The site on this phage tail assembly protein poses a mixed chemical problem. Its helices set nonpolar side chains among charged ones, with an acidic loop and a basic strand nearby. A nanobody binding here has to displace water from all these surfaces and make up for the interactions that water provided.

Target sequence: MSVFIIDEDVDLTPEELERISDTGDSLQITLSEPLIFTISKVDGDRTLEALTLPKKVKGKHLKAMDKAEGEMGKSYALLGKLAGIPSHAVEEMDGRDIVLCLEAMRPFLPKSRKTGPR

Starting nanobody: ELQLVESGGGLVQAGGSLTVSCAASGRLSDASETAWSRQAPGKERELVAGIRKRGRIYYADTVKGRFTISRDNAKNTLYLQMNSLKPEDTAMYYCAALTPSPAFRFFWDEYWGQGTQVTVSG

Structure prediction before any mutation:
């Protein structure tokens, strides 16, 4: 089964699917526009044309959501931790790119078995 | 909390037909995916057929052309019509649904029924 199963709640166009590359241990997702953010006064700005997201989601990534408020806050915290970028960088992303990244990660995010045999 | 109950399993001769049903305690149209899986003795569970929220249907290659999945949203029931049955189709058939989690919509809650046994003789 392909890692690119499309959820009906979020439409991924063929163009969006082409922006997702499986590198084995990670997904690389090409952004619709370059992401520019400030690292520090000394280190200046960084530009990213893609995010690399690990397929193995660890507790430290999930813990990043603990103090976030609302669905968007949780989205920013999780994506920032997965991508290894600060939350102020995620705030500069196109919102459609944020959703694309999280939809692409959905197969690797927690599922909670609620009923039935294992 | 969504509950799924399968029924309609039984013994059938090879070449025969059988329909299994899955009654749900809530709206199946709200699920991100509803599906049938099966597990034969000594084998791993395998996906058989599914319906995505927008109605896209998929089948495993081993059942394509012989099985038909459908859903009656008014009755909250998922069906699997199985034709041209083979002894290899013998398995416990499970109904499943994946729904967005209340905790975070990009997490899934996974619901399964207890299964219904289908046995194909011959």
């Amino acid at each position: 089964m392909s890692v690119f199963i499309i959820d009906e709640d979020v439409d991924l166009t063929p163009e969006e699917l082409e922006r997702i590359s499986d590198t084995g241990d990670s997904l690389q997702i090409t952004l619709s526009e370059p992401l520019i953010f400030t690292i520090s006064k000394v280190d200046g700005d960084r530009t990213l044309e893609a995010l690399t997201l690990p397929k193995k989601v660890k507790g430290k990534h999930l813990k990043a959501m603990d103090k976030a408020e609302g669905e968007m806050g949780k989205s920013y915290a999780l994506l920032g931790k997965l991508a290894g970028i600060p939350s102020h960088a995620v705030e500069e992303m196109d919102g459609r790119d944020i959703v694309l990244c999280l939809e692409a990660m959905r197969p690797f995010l927690p599922k909670s078995r609620k009923t039935g045999p294992r | 909390e969504l509950q799924l109950v399968e029924s309609g399993g039984g013994l059938v001769q090879a070449g025969g037909s059988l329909t299994v049903s899955c009654a749900a305690s809530g709206r199946l149209s709200d699920a991100s995916e509803t599906a049938w899986s099966r597990q034969a003795p000594g084998k791993e569970r395998e996906l058989v057929a599914g319906i995505r929220k927008r109605g896209r249907i998929y089948y495993a290659d081993t059942v394509k052309g012989r099985f038909t999945i459908s859903r009656d949203n008014a009755k909250n029931t998922l069906y699997l019509q199985m034709n041209s049955l083979k002894p290899e189709d013998t398995a416990m058939y499970y109904c499943a649904a994946l729904t967005p989690s209340p905790a975070f919509r990009f997490f899934w809650d996974e619901y399964w029924g207890q299964g219904t046994q289908v046995t194909v003789s011959g």

We follow a ranked series of mutants, comparing each with the current lead, initially the starting nanobody. All structures and binding changes are computational predictions, not measurements. Residues are numbered sequentially along each chain, not by an antibody scheme.

## Mutant 1: F104S/E110Y

Swapping in F104S/E110Y is predicted to leave a far weaker binder. In the lead's CDR3, Phe104 rests against the target's helical Met65, Lys74, Ser75 and Leu78, while Glu110 forms salt bridges with target Lys111 and Arg113. The mutant, which cannot be placed reliably on the target, gives up both a nonpolar ring and a complementary charge, so we cannot divide the blame.

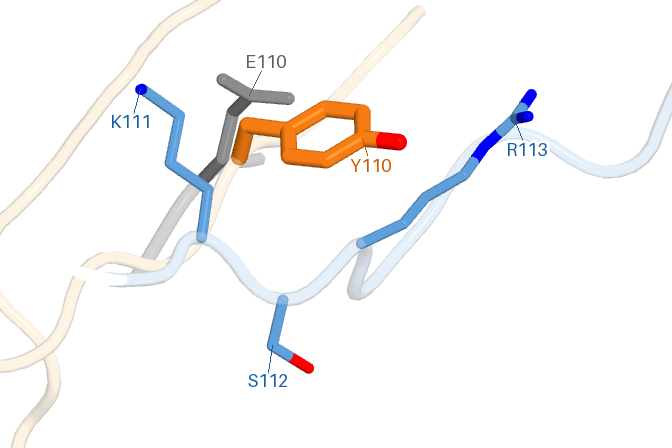
E110Y beside target Lys111, Ser112 and Arg113, with the old side chain gray, the new one orange and target residues blue. Dashes in these pictures mark polar contacts in a single prediction; the description keeps to bonds found in a majority of the models.

## Mutant 2: F104A

Here the binder carries F104A, which falls far short of the current lead in predicted binding. Alanine is still nonpolar, but its methyl group cannot span the surface between target Met65 and Leu78, and no convincing complex emerges. Side-chain size appears to matter here.

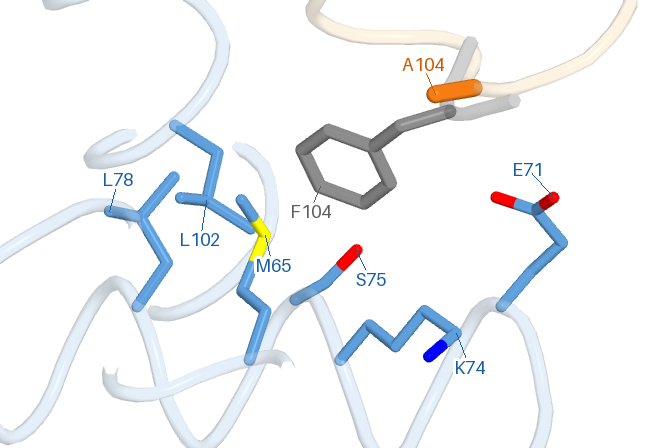
F104A among target Met65, Lys74, Ser75 and Leu78.

## Mutant 3: F104S

The short version for F104S: likely much worse binding. A small hydroxyl-bearing side chain replaces the ring against the target helices, and the binding mode becomes uncertain. This substitution is enough for a large loss without E110Y, whose own effect remains unknown.

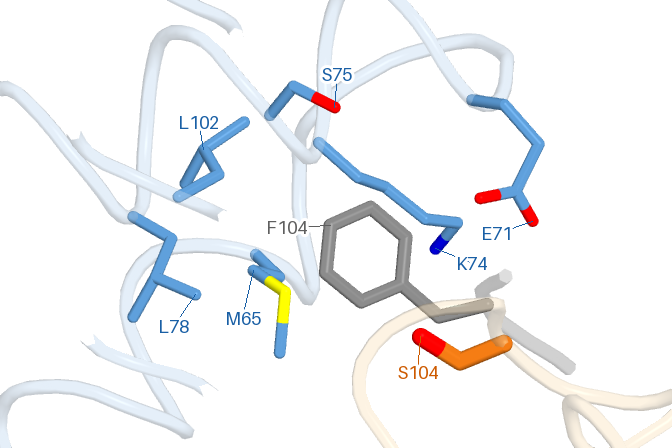
F104S among target Met65, Lys74, Ser75 and Leu78.

## Mutant 4: R56H

Should the binder carry R56H, its affinity is expected to hold steady. Arg56 in CDR2 only grazes target Glu8, and histidine makes no lasting contact. There was apparently little to lose, and the lead stays as it is.

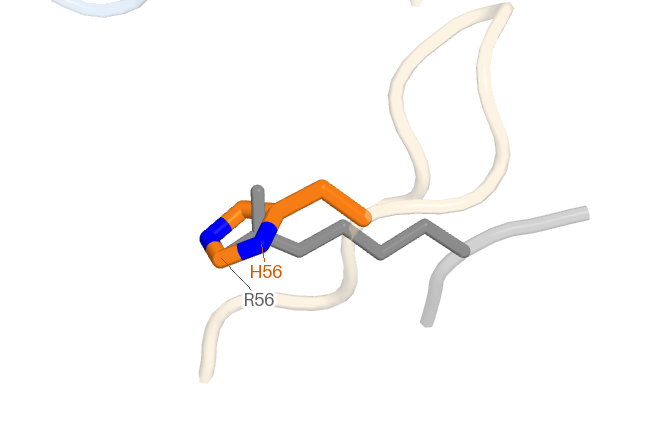
R56H, with no target residue near enough to draw.

## Mutant 5: R54T/Y111K

R54T/Y111K is predicted to render the binder less potent than the current lead. In CDR2, threonine loses the salt bridge from Arg54 to target Asp11. In CDR3, lysine lies against target Lys114 as Tyr111 did, but brings positive charges together. Either change could explain the decline, which a new hydrogen bond from binder Asp109 to target Ser112 does not offset.

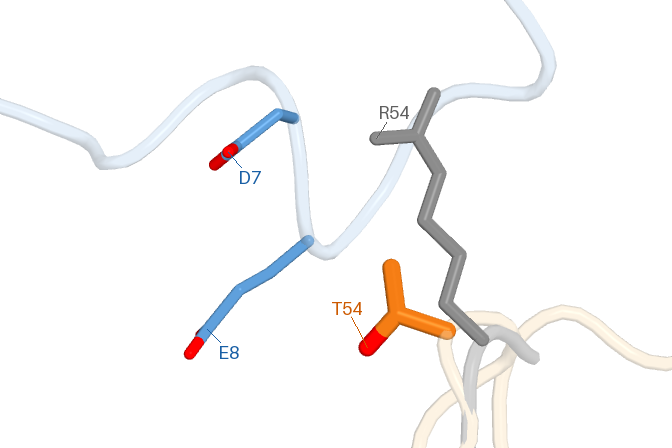
R54T near target Asp7 and Glu8, with the old binder laid onto the new pose.

## Mutant 6: R105P

In the presence of R105P, modelled binding appears greatly diminished. Arg105 in CDR3 leans on target Glu71 and makes backbone hydrogen bonds with target Glu71 and Arg106. Proline lacks an amide hydrogen and restricts the backbone, so it may disrupt both bonding and loop shape, though there is no dependable mutant complex to check.

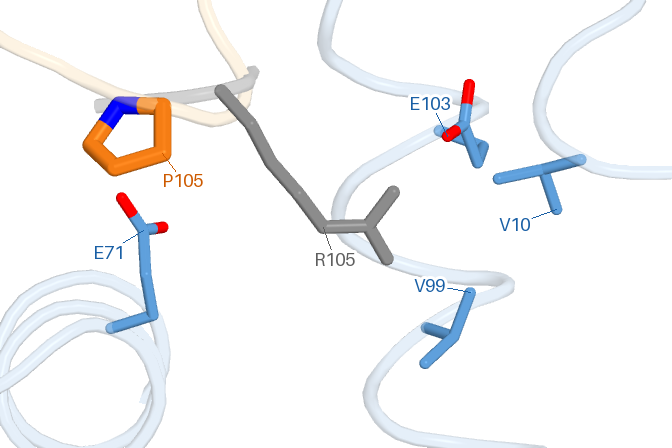
R105P near target Val10, Glu71, Val99 and Glu103, with the mutant laid onto the earlier pose.

## Mutant 7: R56L/F106T

Introducing R56L/F106T is expected to leave a much weaker binder. Phe106 in CDR3 covers target Leu102 and Glu103, and the mutant finds no settled position. Since histidine was tolerated at binder position 56, trading the ring for small, polar threonine is the likelier cause, but that substitution is not isolated.

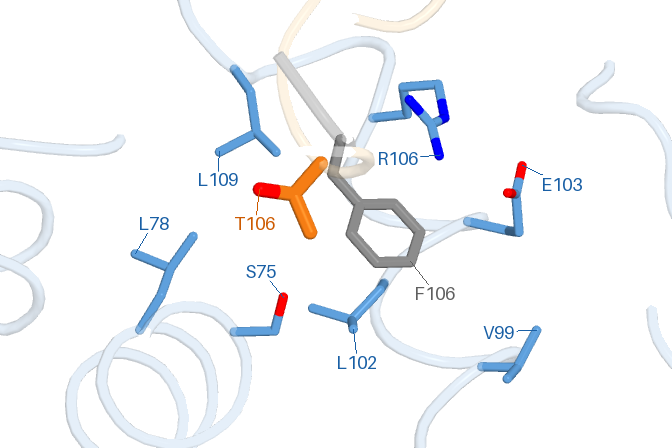
F106T near target Val99, Leu102, Glu103 and Arg106.

## Mutant 8: F104N

With F104N, the binder underperforms the current lead in predicted binding by a wide margin. Its placement is again uncertain. Asparagine is larger than alanine or serine, but its polar amide is presumably a poor substitute for a ring beside target Met65 and Leu78.

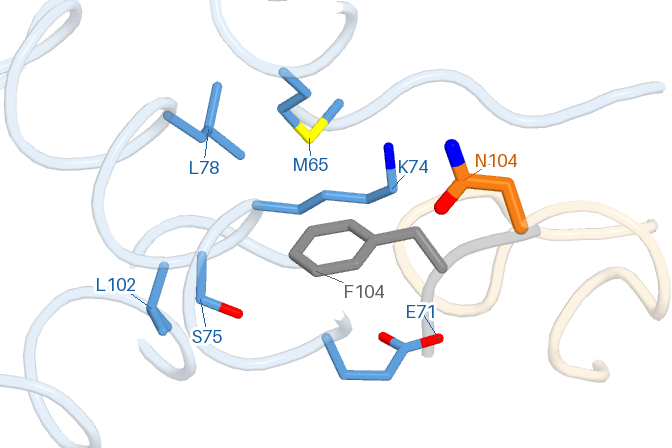
F104N among target Met65, Lys74, Ser75 and Leu78.

## Mutant 9: F107H

The forecast for F107H: likely worse binding. Phe107 in CDR3 nestles against target Leu62, Met65, Leu109 and Pro110, all nonpolar. Histidine keeps a flat ring but is smaller and more polar, and the complex becomes poorly defined. Aromatic character alone seems insufficient.

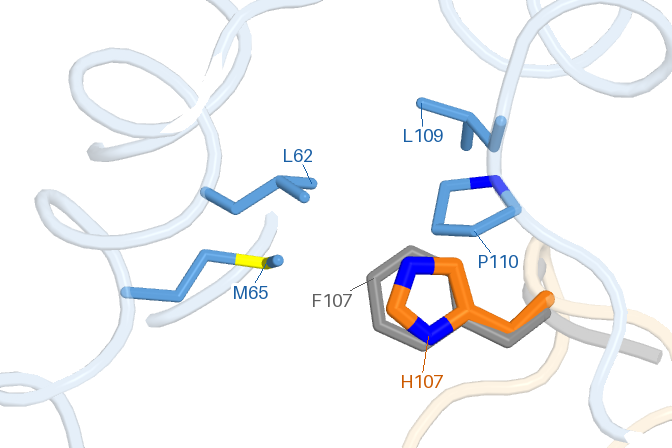
F107H beside target Leu62, Met65, Leu109 and Pro110.

## Mutant 10: D109K

Should the binder carry D109K, its affinity is predicted to fall. Asp109 in CDR3 lies against target Lys114, whereas lysine merely brushes target Ser112. A positive charge plausibly suits this basic stretch poorly. New packing elsewhere, of binder Tyr58, Leu98 and Phe106 against target Ile5, Ile6 and Val99 respectively, does not compensate.

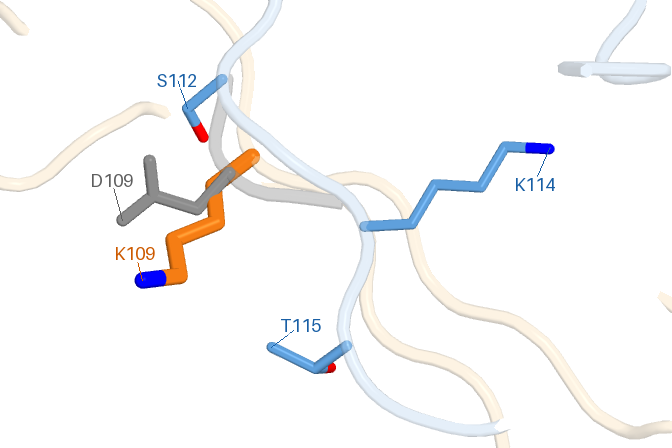
D109K near target Ser112, Lys114 and Thr115.

## Mutant 11: W108Y

W108Y is expected to leave the binder about as potent as the current lead. Like tryptophan, tyrosine at this CDR3 position contacts target Arg106 and Lys111 and pairs its backbone with Ser112. It adds hydrogen bonds to target Arg106 and, backbone to backbone, Pro110. Extra bonds need not bring a net gain, and the substitution is not kept.

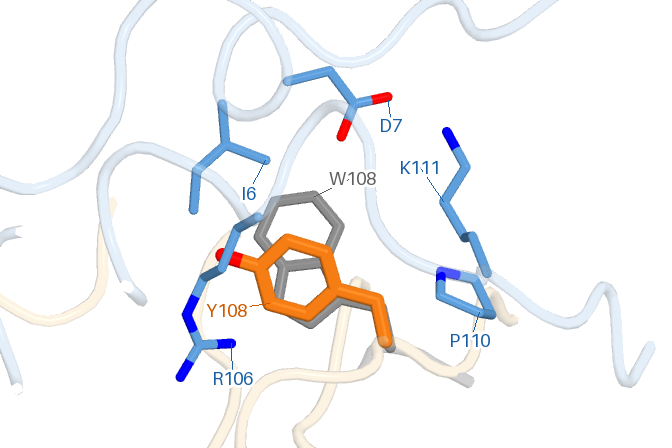
W108Y near target Arg106, Pro110 and Lys111.

## Mutant 12: W108S/D109N

In the presence of W108S/D109N, computed binding appears enhanced, and this mutant becomes the current lead. Binder Ser108 gives up packing against target Arg106, retains the Lys111 and Ser112 contacts, and adds a backbone hydrogen bond with Pro110. Binder Asn109 touches target Lys114 as aspartate did.

Tyrosine made the same Pro110 bond without benefit, so the contacts do not readily explain the gain, and neither substitution can take sole credit.

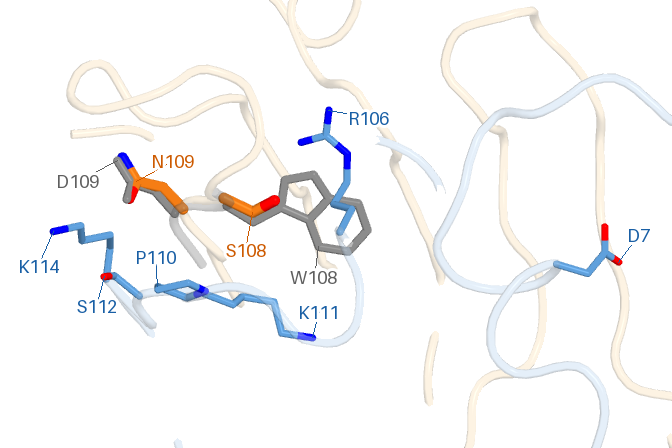
W108S/D109N near target Arg106, Pro110, Lys111, Ser112 and Lys114.

## Mutant 13: R52Y

Swapping in R52Y is predicted to give a stronger binder, and it is carried forward. In the previous lead, Arg52 of CDR2 rests on target Glu8 and hydrogen-bonds to the backbone of Glu8 and Val10. Tyrosine instead lies against target Asp9 and Asp11.

Binder Lys53 and Arg56 gain hydrogen bonds to target Asp11 and Val10 respectively, and binder Leu98 meets target Ile5. A better fit along this acidic loop may outweigh the lost positive charge.

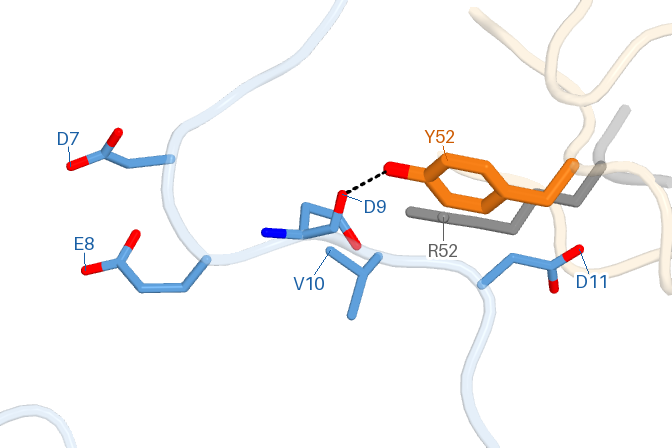
R52Y along the target segment from Asp7 to Asp11.

## Mutant 14: S32L

Next the binder carries S32L, which outperforms the current lead in predicted binding and replaces it. Ser32 in CDR1 scarcely reaches target Asp11, while leucine settles against target Arg106. Binder Phe107, through its backbone, and Ser108 also gain hydrogen bonds to that arginine, although binder Leu98 loses target Ile5. Leucine may help hold the long arginine side chain where CDR3 can engage it.

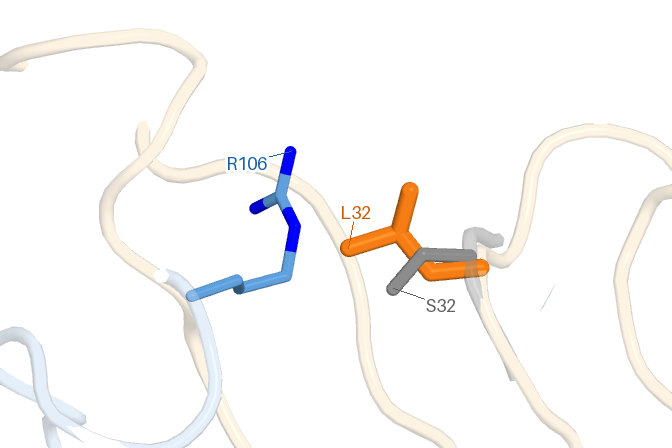
S32L beside target Arg106.

## Mutant 15: F104R/F106Y

In brief, the prediction for F104R/F106Y is worse binding. Binder Arg104 only skims target Met65, Glu71 and Lys74, while Tyr106 keeps target Leu102 and Glu103 but trades Val99 for Ser75. CDR2 also loses contacts with target Asp11. Given the earlier results at position 104, the missing ring is a reasonable suspect, though tyrosine's share is unknown.

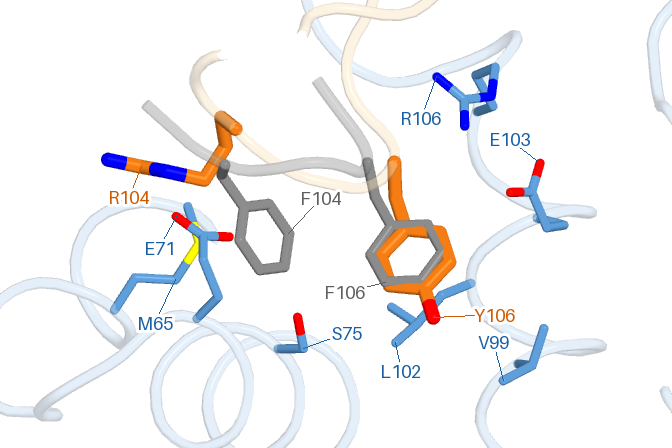
F104R/F106Y near target Met65, Glu71, Ser75, Val99, Leu102 and Glu103.

## Mutant 16: F104N/F106V

If the binder carries F104N/F106V, its predicted affinity falls sharply. Binder Asn104 makes only glancing contact with target Met65 and Lys74. Val106 leaves target Val99, Leu102 and Glu103 for Met65, Ser75 and Leu78, which binder Phe104 had covered, and binder Phe107 and Ser108 lose contacts too. The loop seems to shift toward the vacated surface without making good the loss.

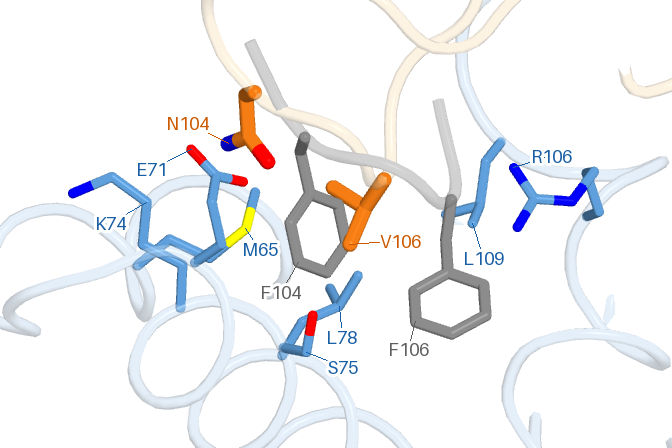
F104N/F106V near target Met65, Lys74, Ser75 and Leu78.

## Mutant 17: R56S/Y58R

R56S/Y58R is predicted to render the binder about as potent as the current lead. In that lead, Arg56 forms a salt bridge with target Asp9, while its CDR2 neighbour Tyr58 has no consistent partner. In the mutant, Ser56 just brushes target Asp11 and Arg58 takes over the bridge. The changes plausibly cancel, and neither is kept.

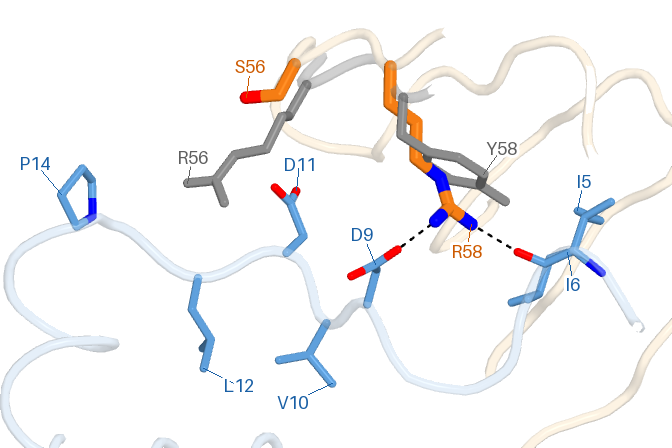
R56S/Y58R near target Asp9, Val10 and Asp11.

## The resulting design

The best design is mutant 14, which carries S32L/R52Y/W108S/D109N. It is predicted to bind far better than the start, with a confidently modelled interface.

Final sequence: ELQLVESGGGLVQAGGSLTVSCAASGRLSDALETAWSRQAPGKERELVAGIYKRGRIYYADTVKGRFTISRDNAKNTLYLQMNSLKPEDTAMYYCAALTPSPAFRFFSNEYWGQGTQVTVSG

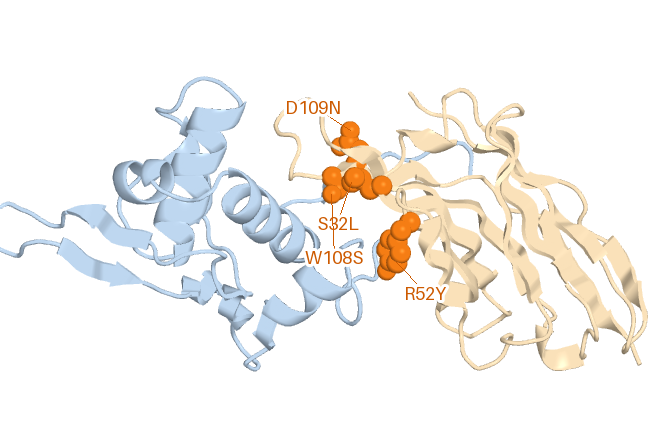
The whole final complex, with the target pale blue, the binder pale orange and side chains that differ from the start as orange spheres.

The predictions favor a nonpolar CDR3 core against the target helices: phenylalanine at binder positions 104 and 107, and probably 106, which was changed only in pairs. They disfavor small or polar replacements in this core and proline at 105.

Along the target's basic strand, the favored design pairs backbone with backbone, combines binder Ser108 with Asn109, and keeps the salt bridges of Glu110. Position 108 need not be bulky, while lysine is best avoided at 109 and possibly 111.

Around this core, the predictions favor binder Leu32 against target Arg106 and binder Tyr52 along the acidic loop. Nearby target carboxylates appear suited to arginine at binder position 54 and at either 56 or 58, though the evidence for those charges is weaker than for the nonpolar core.